The target is ribosome-binding factor A from unclassified Deltaproteobacteria.

Target sequence: MSRNLPYNRADRIAQQIYQVAASFIYEDTDDERLIGIQITRAAMTNDLSIARIYFYLDGGKDKQEAAKHALEAKRSGLKHKIGQELLLKIMPRIDFFLDEGVENAERIEEILKNLKSEV

Starting minibinder: SIRALLEELAKWNRENHRKSPNAPEPVEDVDNATLEQFEGLLEFYLDYKVMFRGMSEKEAQELKDFVMKLAQ

All structures and outcomes here come from computation, and none from experiment.

## Mutant 1: E15I

Glu15, in the binder's first helix, only grazes target Glu100. With E15I, the binder is predicted to bind more avidly than the starting design. Ile15 rests against target Glu100, Gly101 and Asn104, so the gain probably comes from adding nonpolar contact while removing a negative charge beside another. This mutant becomes the reference, the design on which further swaps are made.

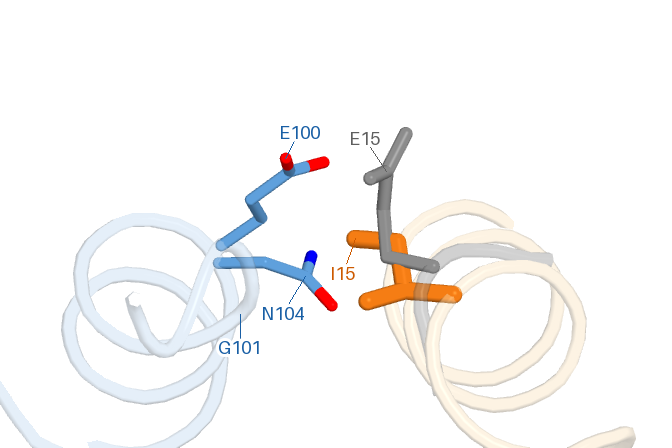
E15I beside target Glu100, Gly101 and Asn104, with the old side chain gray, the new one orange and target residues blue. Throughout, dashed lines are the polar contacts of just the one model drawn; the description keeps to bonds found in a majority of the models.

## Mutant 2: L5I/I15V/R53F

In helix 1, binder Leu5 lies against target Ile111 and Leu112, and binder Ile15 against target Glu100, Gly101 and Asn104. The binder's loop residue Arg53 skims target Tyr18 and the strand from Gln38 to Thr40. Relative to the reference, L5I/I15V/R53F sharply lowers the predicted affinity and is discarded. No reliable bound arrangement emerges. Reshaping two nonpolar contacts may spoil the fit, but no single swap can be blamed.

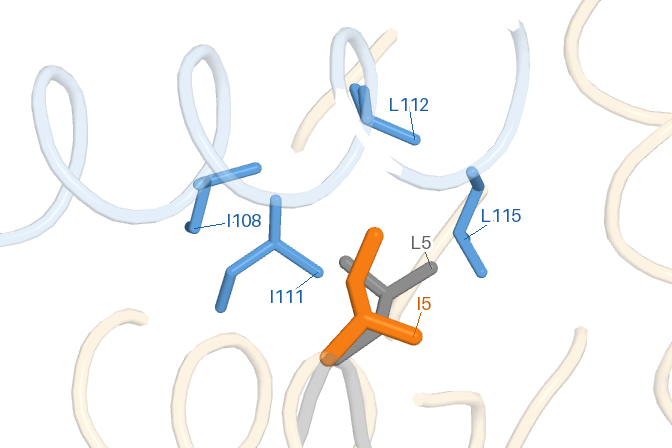
L5I with target Ile108, Ile111, Leu112 and Leu115.

## Mutant 3: L9M

Binder Leu9, in helix 1, touches target Ile108. Modelled in the complex, the L9M mutant seems no different as a binder, and the reference stays. Methionine reaches the same isoleucine, suggesting that either nonpolar side chain can cover it.

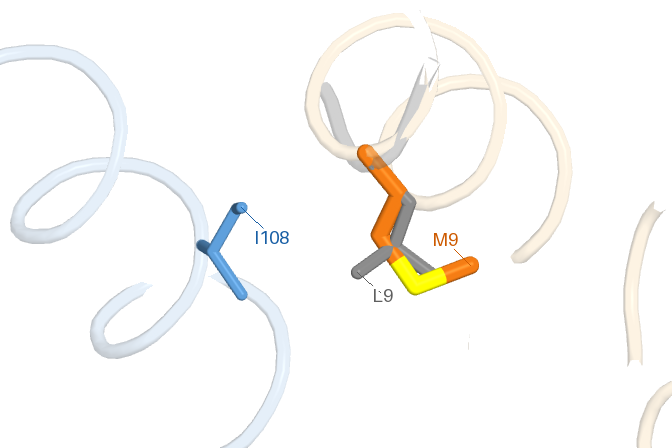
L9M beside target Ile108.

## Mutant 4: L63F

Binder Leu63, in helix 3, meets target Leu112. The computed interface of L63F is about as good as that of the reference, so leucine stays. The ring keeps that contact and adds target Lys116, while binder Lys19 gains a salt bridge to target Asp99. Extra contacts do not always improve a design.

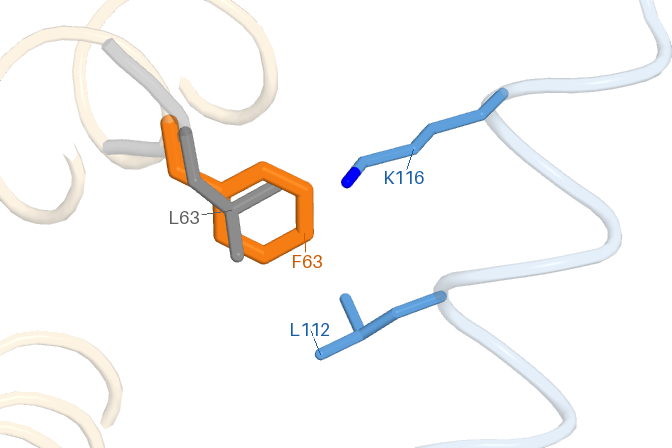
L63F with target Leu112 and Lys116.

## Mutant 5: N22T

Asn22, in the loop after the binder's first helix, hydrogen-bonds to target Asp11. Predicted binding moves in neither direction with N22T, which is set aside. Threonine loses the bond and only brushes target Tyr7. Gains elsewhere, including a hydrogen bond from binder Arg53 to target Gln38, may compensate.

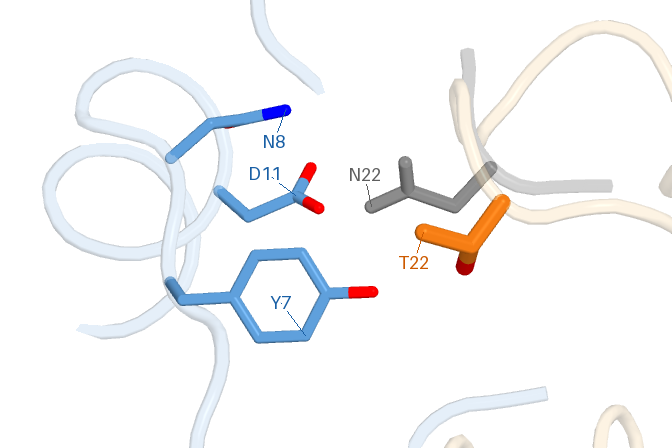
N22T near target Tyr7, Asn8 and Asp11.

## Mutant 6: A60L

Binder Ala60, in helix 3, makes glancing contact with target Arg3. With A60L, the binder is expected to bind far less avidly, so alanine stays. Leucine finds no lasting partner, and the salt bridge from binder Asp47 to target Arg3 disappears, as does the contact of binder Phe52 with target Ala42. The added bulk may displace the target's N-terminal loop.

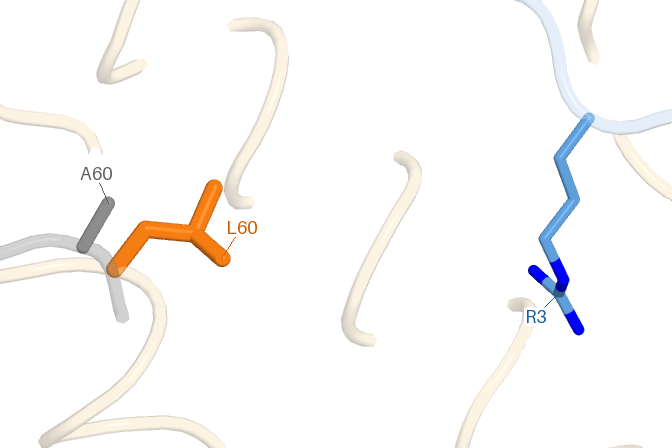
A60L near target Arg3.

## Mutant 7: E8K/I15A/L46T

Binder Glu8, in helix 1, forms a salt bridge with target Arg107, hydrogen-bonds to target Asn104 and touches target Ile108 and Ile111. Binder Ile15 covers the patch around target Gly101, while Leu46 in binder helix 2 just reaches target Arg3. E8K/I15A/L46T greatly lowers the predicted affinity and is dropped. The binder cannot be placed with confidence. Charge repulsion at position 8 and lost packing at 15 are plausible causes, though neither is isolated.

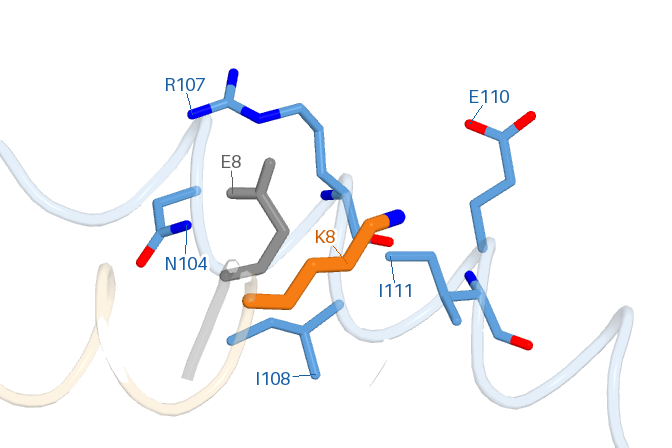
E8K, laid onto the earlier design's pose, with target Asn104, Arg107, Ile108 and Ile111.

## Mutant 8: P21S

The binder's loop residue Pro21 leans on target Asn46. In the modelled complex, P21S appears to be a stronger binder, and it becomes the reference. Ser21 hydrogen-bonds to target Asp11 through both backbone and side chain. This likely explains the gain, since proline has neither a backbone NH nor a hydroxyl to offer a carboxylate. Nearby, binder Lys19 settles against target Arg41 and Ala43.

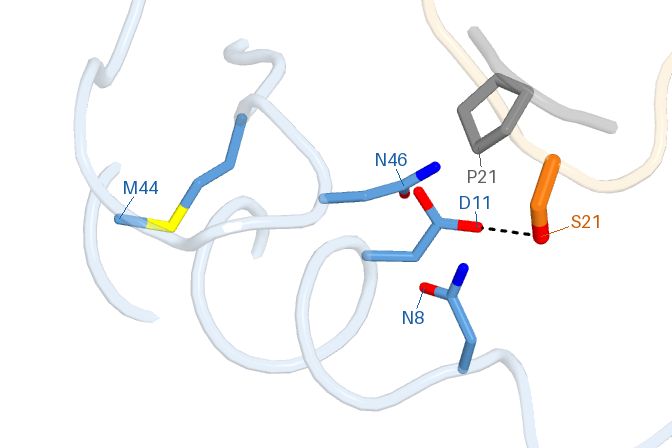
P21S with target Asn8, Asp11, Met44 and Asn46.

## Mutant 9: E57G

Binder Glu57, in helix 3, scarcely reaches target Met1. The predicted interface of E57G roughly equals that of the reference, and the swap is not kept. Glycine makes the same faint contact, which suggests that the glutamate contributes little.

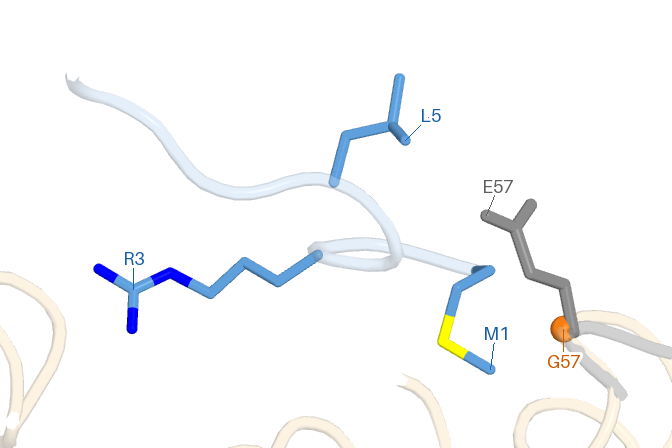
E57G near target Met1, Arg3 and Leu5.

## Mutant 10: F66A

Binder Phe66, in helix 3, lies against target Leu115 and Lys116. F66A leaves predicted binding about level, and the reference stands. Alanine makes no stable contact, but binder Ile2 now meets target Leu115 and binder Leu70 meets target Val119. These nonpolar residues may make up for the missing ring.

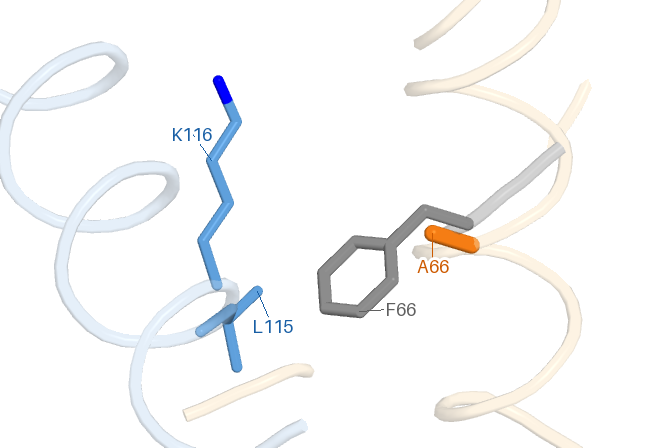
F66A with target Leu115 and Lys116.

## Mutant 11: K11E/H17R/R18G

Binder Lys11, in helix 1, touches target Asn104 and sits near the similarly charged target Arg107. The binder's loop residues His17 and Arg18 have no persistent target contact. With K11E/H17R/R18G, the binder is predicted to bind more avidly, and all three swaps enter the reference.

Glu11 still touches target Asn104, while binder Arg17 and Gly18 remain without a steady partner. Relief of repulsion with target Arg107 is a reasonable explanation, but the loop swaps could also matter, for instance by altering flexibility.

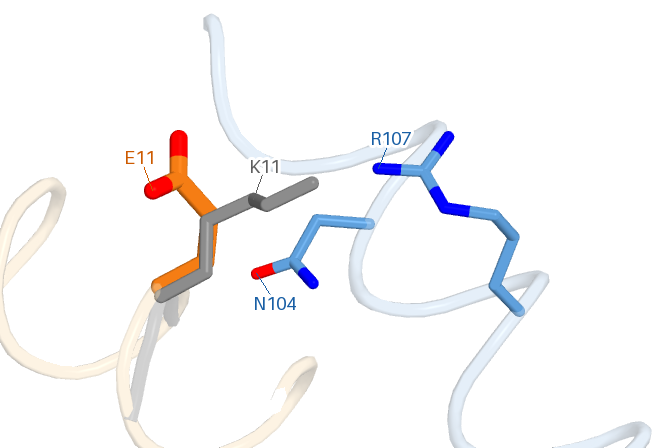
K11E beside target Asn104 and Arg107.

## Mutant 12: S20Y

Consider S20Y, at a binder loop serine that lightly touches target Asp11 and Arg41. Relative to the reference, predicted affinity is lowered, so serine stays. Tyrosine lies against target Ala42 and Ala43 and hydrogen-bonds to the backbone of the former. However, binder Lys19 stops packing against target Arg41 while their positive charges lie close. The ring may cost its neighbor more than it adds.

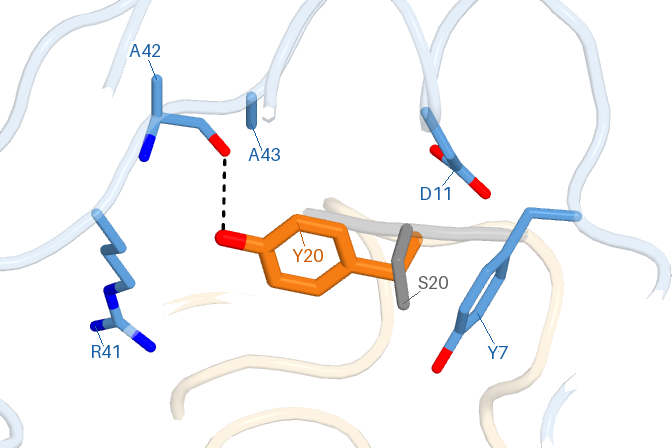
S20Y with target Asp11, Arg41, Ala42 and Ala43.

## Mutant 13: K19M

The binder's loop residue Lys19 stretches across target Arg41, Ala43 and Tyr54. Modelled with the target, K19M seems a weaker binder and is dropped. Methionine keeps two of those contacts but loses target Ala43, and binder Ser21 loses its backbone bond to target Asp11. Despite the positive charge beside it, lysine may help seat the loop.

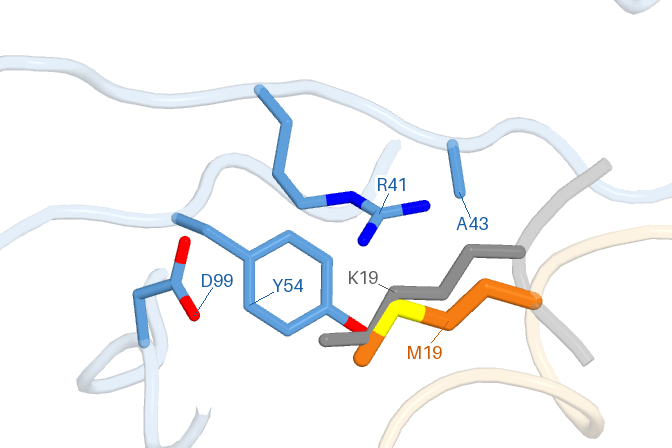
K19M with target Arg41, Ala43, Tyr54 and Asp99.

## Mutant 14: Y48H

Binder Tyr48, in helix 2, rests on target Arg41. The computed interface of Y48H is likely on a par with that of the reference, so tyrosine stays. Histidine preserves the contact and adds a hydrogen bond, while binder Arg53 trades its bond to target Gln38 for bonds to target Tyr18 and Thr40. Either ring seems adequate against the arginine.

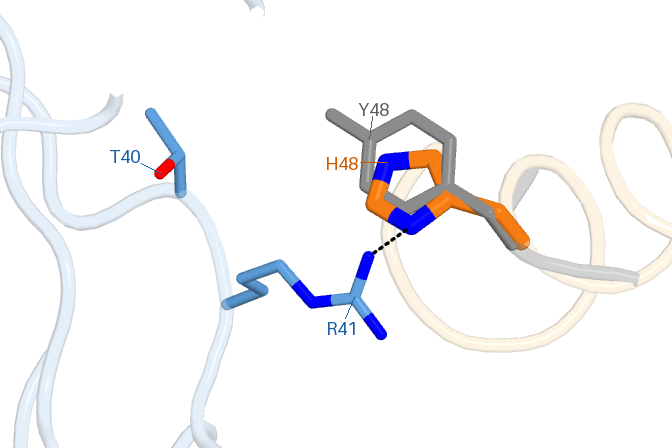
Y48H beside target Thr40 and Arg41.

## Mutant 15: E8D

Binder Glu8 bonds to target Asn104, pairs with target Arg107 and touches target Ile108. Shortening it with E8D shifts predicted binding neither up nor down, and the reference is unchanged. Aspartate retains the hydrogen bonds and the salt bridge, so the carboxylate probably matters more than the length of the side chain.

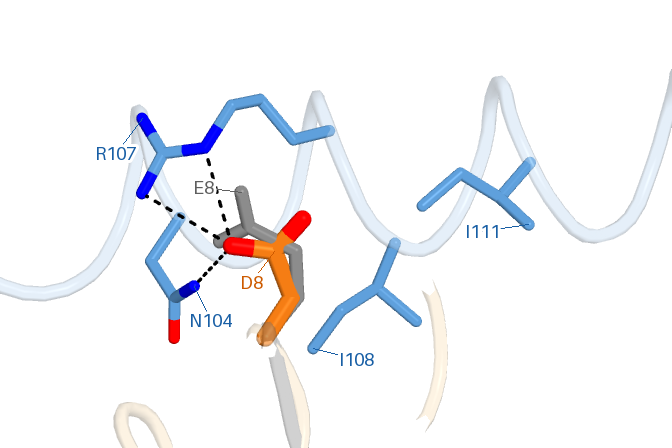
E8D with target Asn104, Arg107, Ile108 and Ile111.

## Mutant 16: S20I

Binder Ser20 sits just within reach of target Asp11 and Arg41. With S20I, the binder is expected to bind less avidly, and the swap is rejected. Isoleucine only grazes target Arg41. Binder Lys19 loses its packing against target Arg41 and Ala43, and binder Ser21 its backbone bond to target Asp11. As with tyrosine, bulk here appears to unsettle the loop.

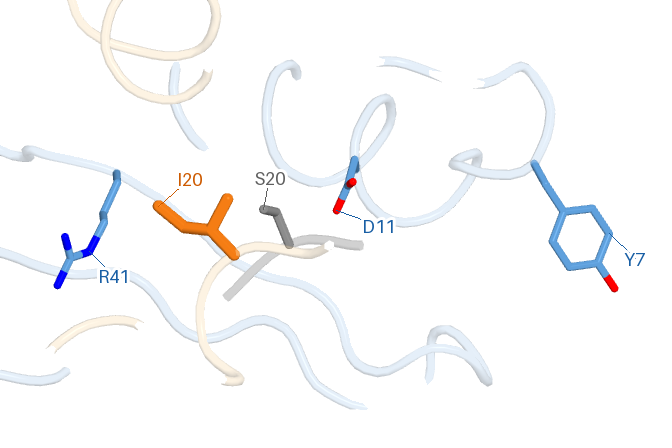
S20I near target Tyr7, Asp11 and Arg41.

## Mutant 17: L5P/E8K/D47L

Binder Leu5 covers target Ile111 and Leu112, and binder Glu8 holds target Asn104 and Arg107. In helix 2, binder Asp47 forms a salt bridge with target Arg3 and touches target Leu5. Relative to the reference, L5P/E8K/D47L has a much lower predicted affinity and is discarded.

Binder Pro5 keeps only target Ile111, binder Lys8 loses the hydrogen bonds and brings a positive charge near target Arg107, and binder Leu47 hardly meets the target. Two lost salt bridges and a proline within a helix could all contribute, in unknown shares.

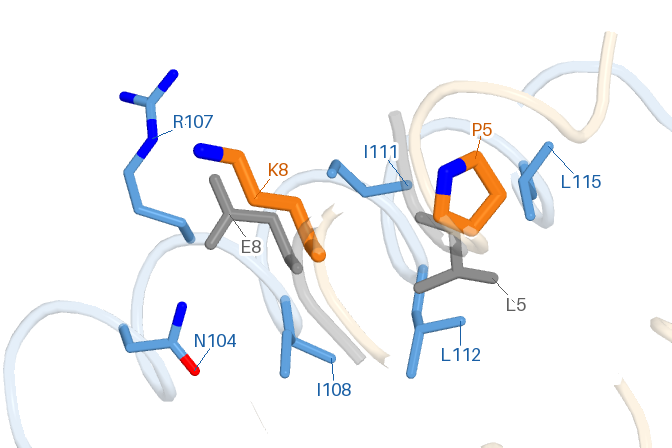
L5P/E8K with target Asn104, Arg107, Ile111 and Leu112.

## Mutant 18: W12F

Binder Trp12, in helix 1, spans target Asn104, Ala105 and Ile108, with a backbone hydrogen bond to the asparagine. In the modelled complex, W12F seems to bind about as well, and tryptophan stays. Phenylalanine touches only target Ile108, while binder Asn16 gains packing against target Arg41. The contacts do not readily explain why the losses cost so little.

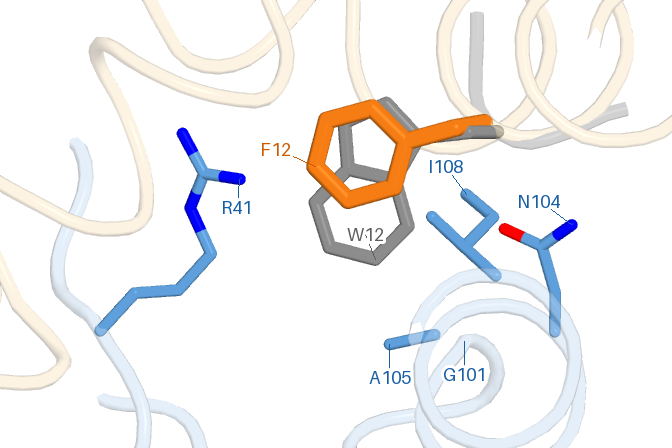
W12F with target Arg41, Asn104, Ala105 and Ile108.

## Mutant 19: E57M/L63Q/V67I

In the reference's third helix, Glu57 now forms a salt bridge with target Arg3, while binder Leu63 rests on target Leu112 and binder Val67 skims it. The predicted interface of E57M/L63Q/V67I is about equal to that of the reference, and the swaps are not kept. Binder Met57 meets target Leu5, binder Gln63 makes only faint contact, and binder Ile67 lies against target Leu112 and Leu115. Gains and losses may cancel.

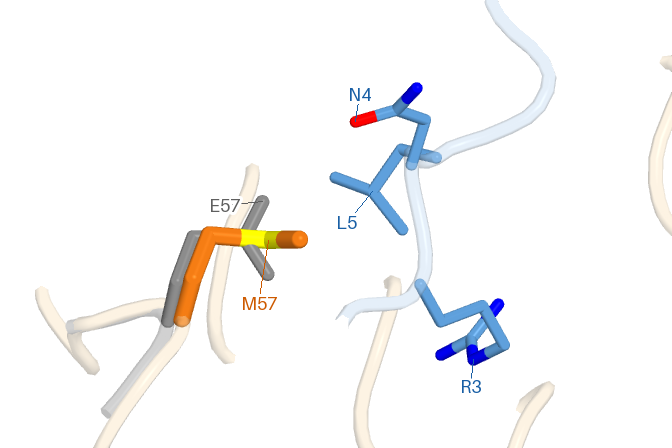
E57M near target Arg3, Asn4 and Leu5.

## The resulting design

The best design carries K11E/E15I/H17R/R18G/P21S. It is predicted to bind far better than the start, and its interface is modelled with confidence.

Final sequence: SIRALLEELAEWNRINRGKSSNAPEPVEDVDNATLEQFEGLLEFYLDYKVMFRGMSEKEAQELKDFVMKLAQ

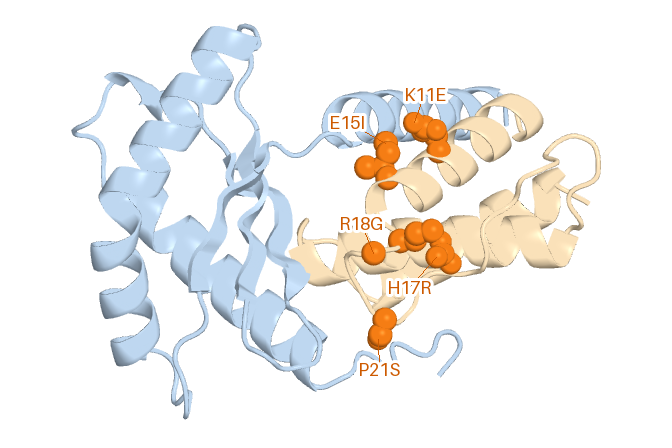
The final complex, with the target pale blue, the binder pale orange and side chains that differ from the start as orange spheres.

## What this target wants

Along the target helix from Gly101 to Lys116, the predictions favor nonpolar side chains bordered by complementary charges. Binder Leu5, Leu9, Trp12, Ile15 and Tyr45 supply much of the packing, and Ile15 is an improvement on its own. An acid of either length at binder position 8 engages target Asn104 and Arg107, and binder Lys49 pairs with target Glu109. Binder Glu11 also suits this surface, though its benefit is seen only alongside two loop swaps.

Around target Asp11 and Arg41, the predictions favor a binder loop with lysine at 19, a small residue at 20 and a hydrogen-bond donor such as serine at 21. Binder Phe52 and a tyrosine or histidine at 48 help cover the arginine, while binder Asp47 pairs with target Arg3.

Binder positions 9, 12, 48, 57, 63 and 66 tolerate the single swaps tried, without gain. The predictions argue against bulk at 20 or 60 and methionine at 19. Less certainly, because these swaps appear only in combinations, they also disfavor lysine at 8, a smaller residue at 15 and the loss of binder Leu5 or Asp47.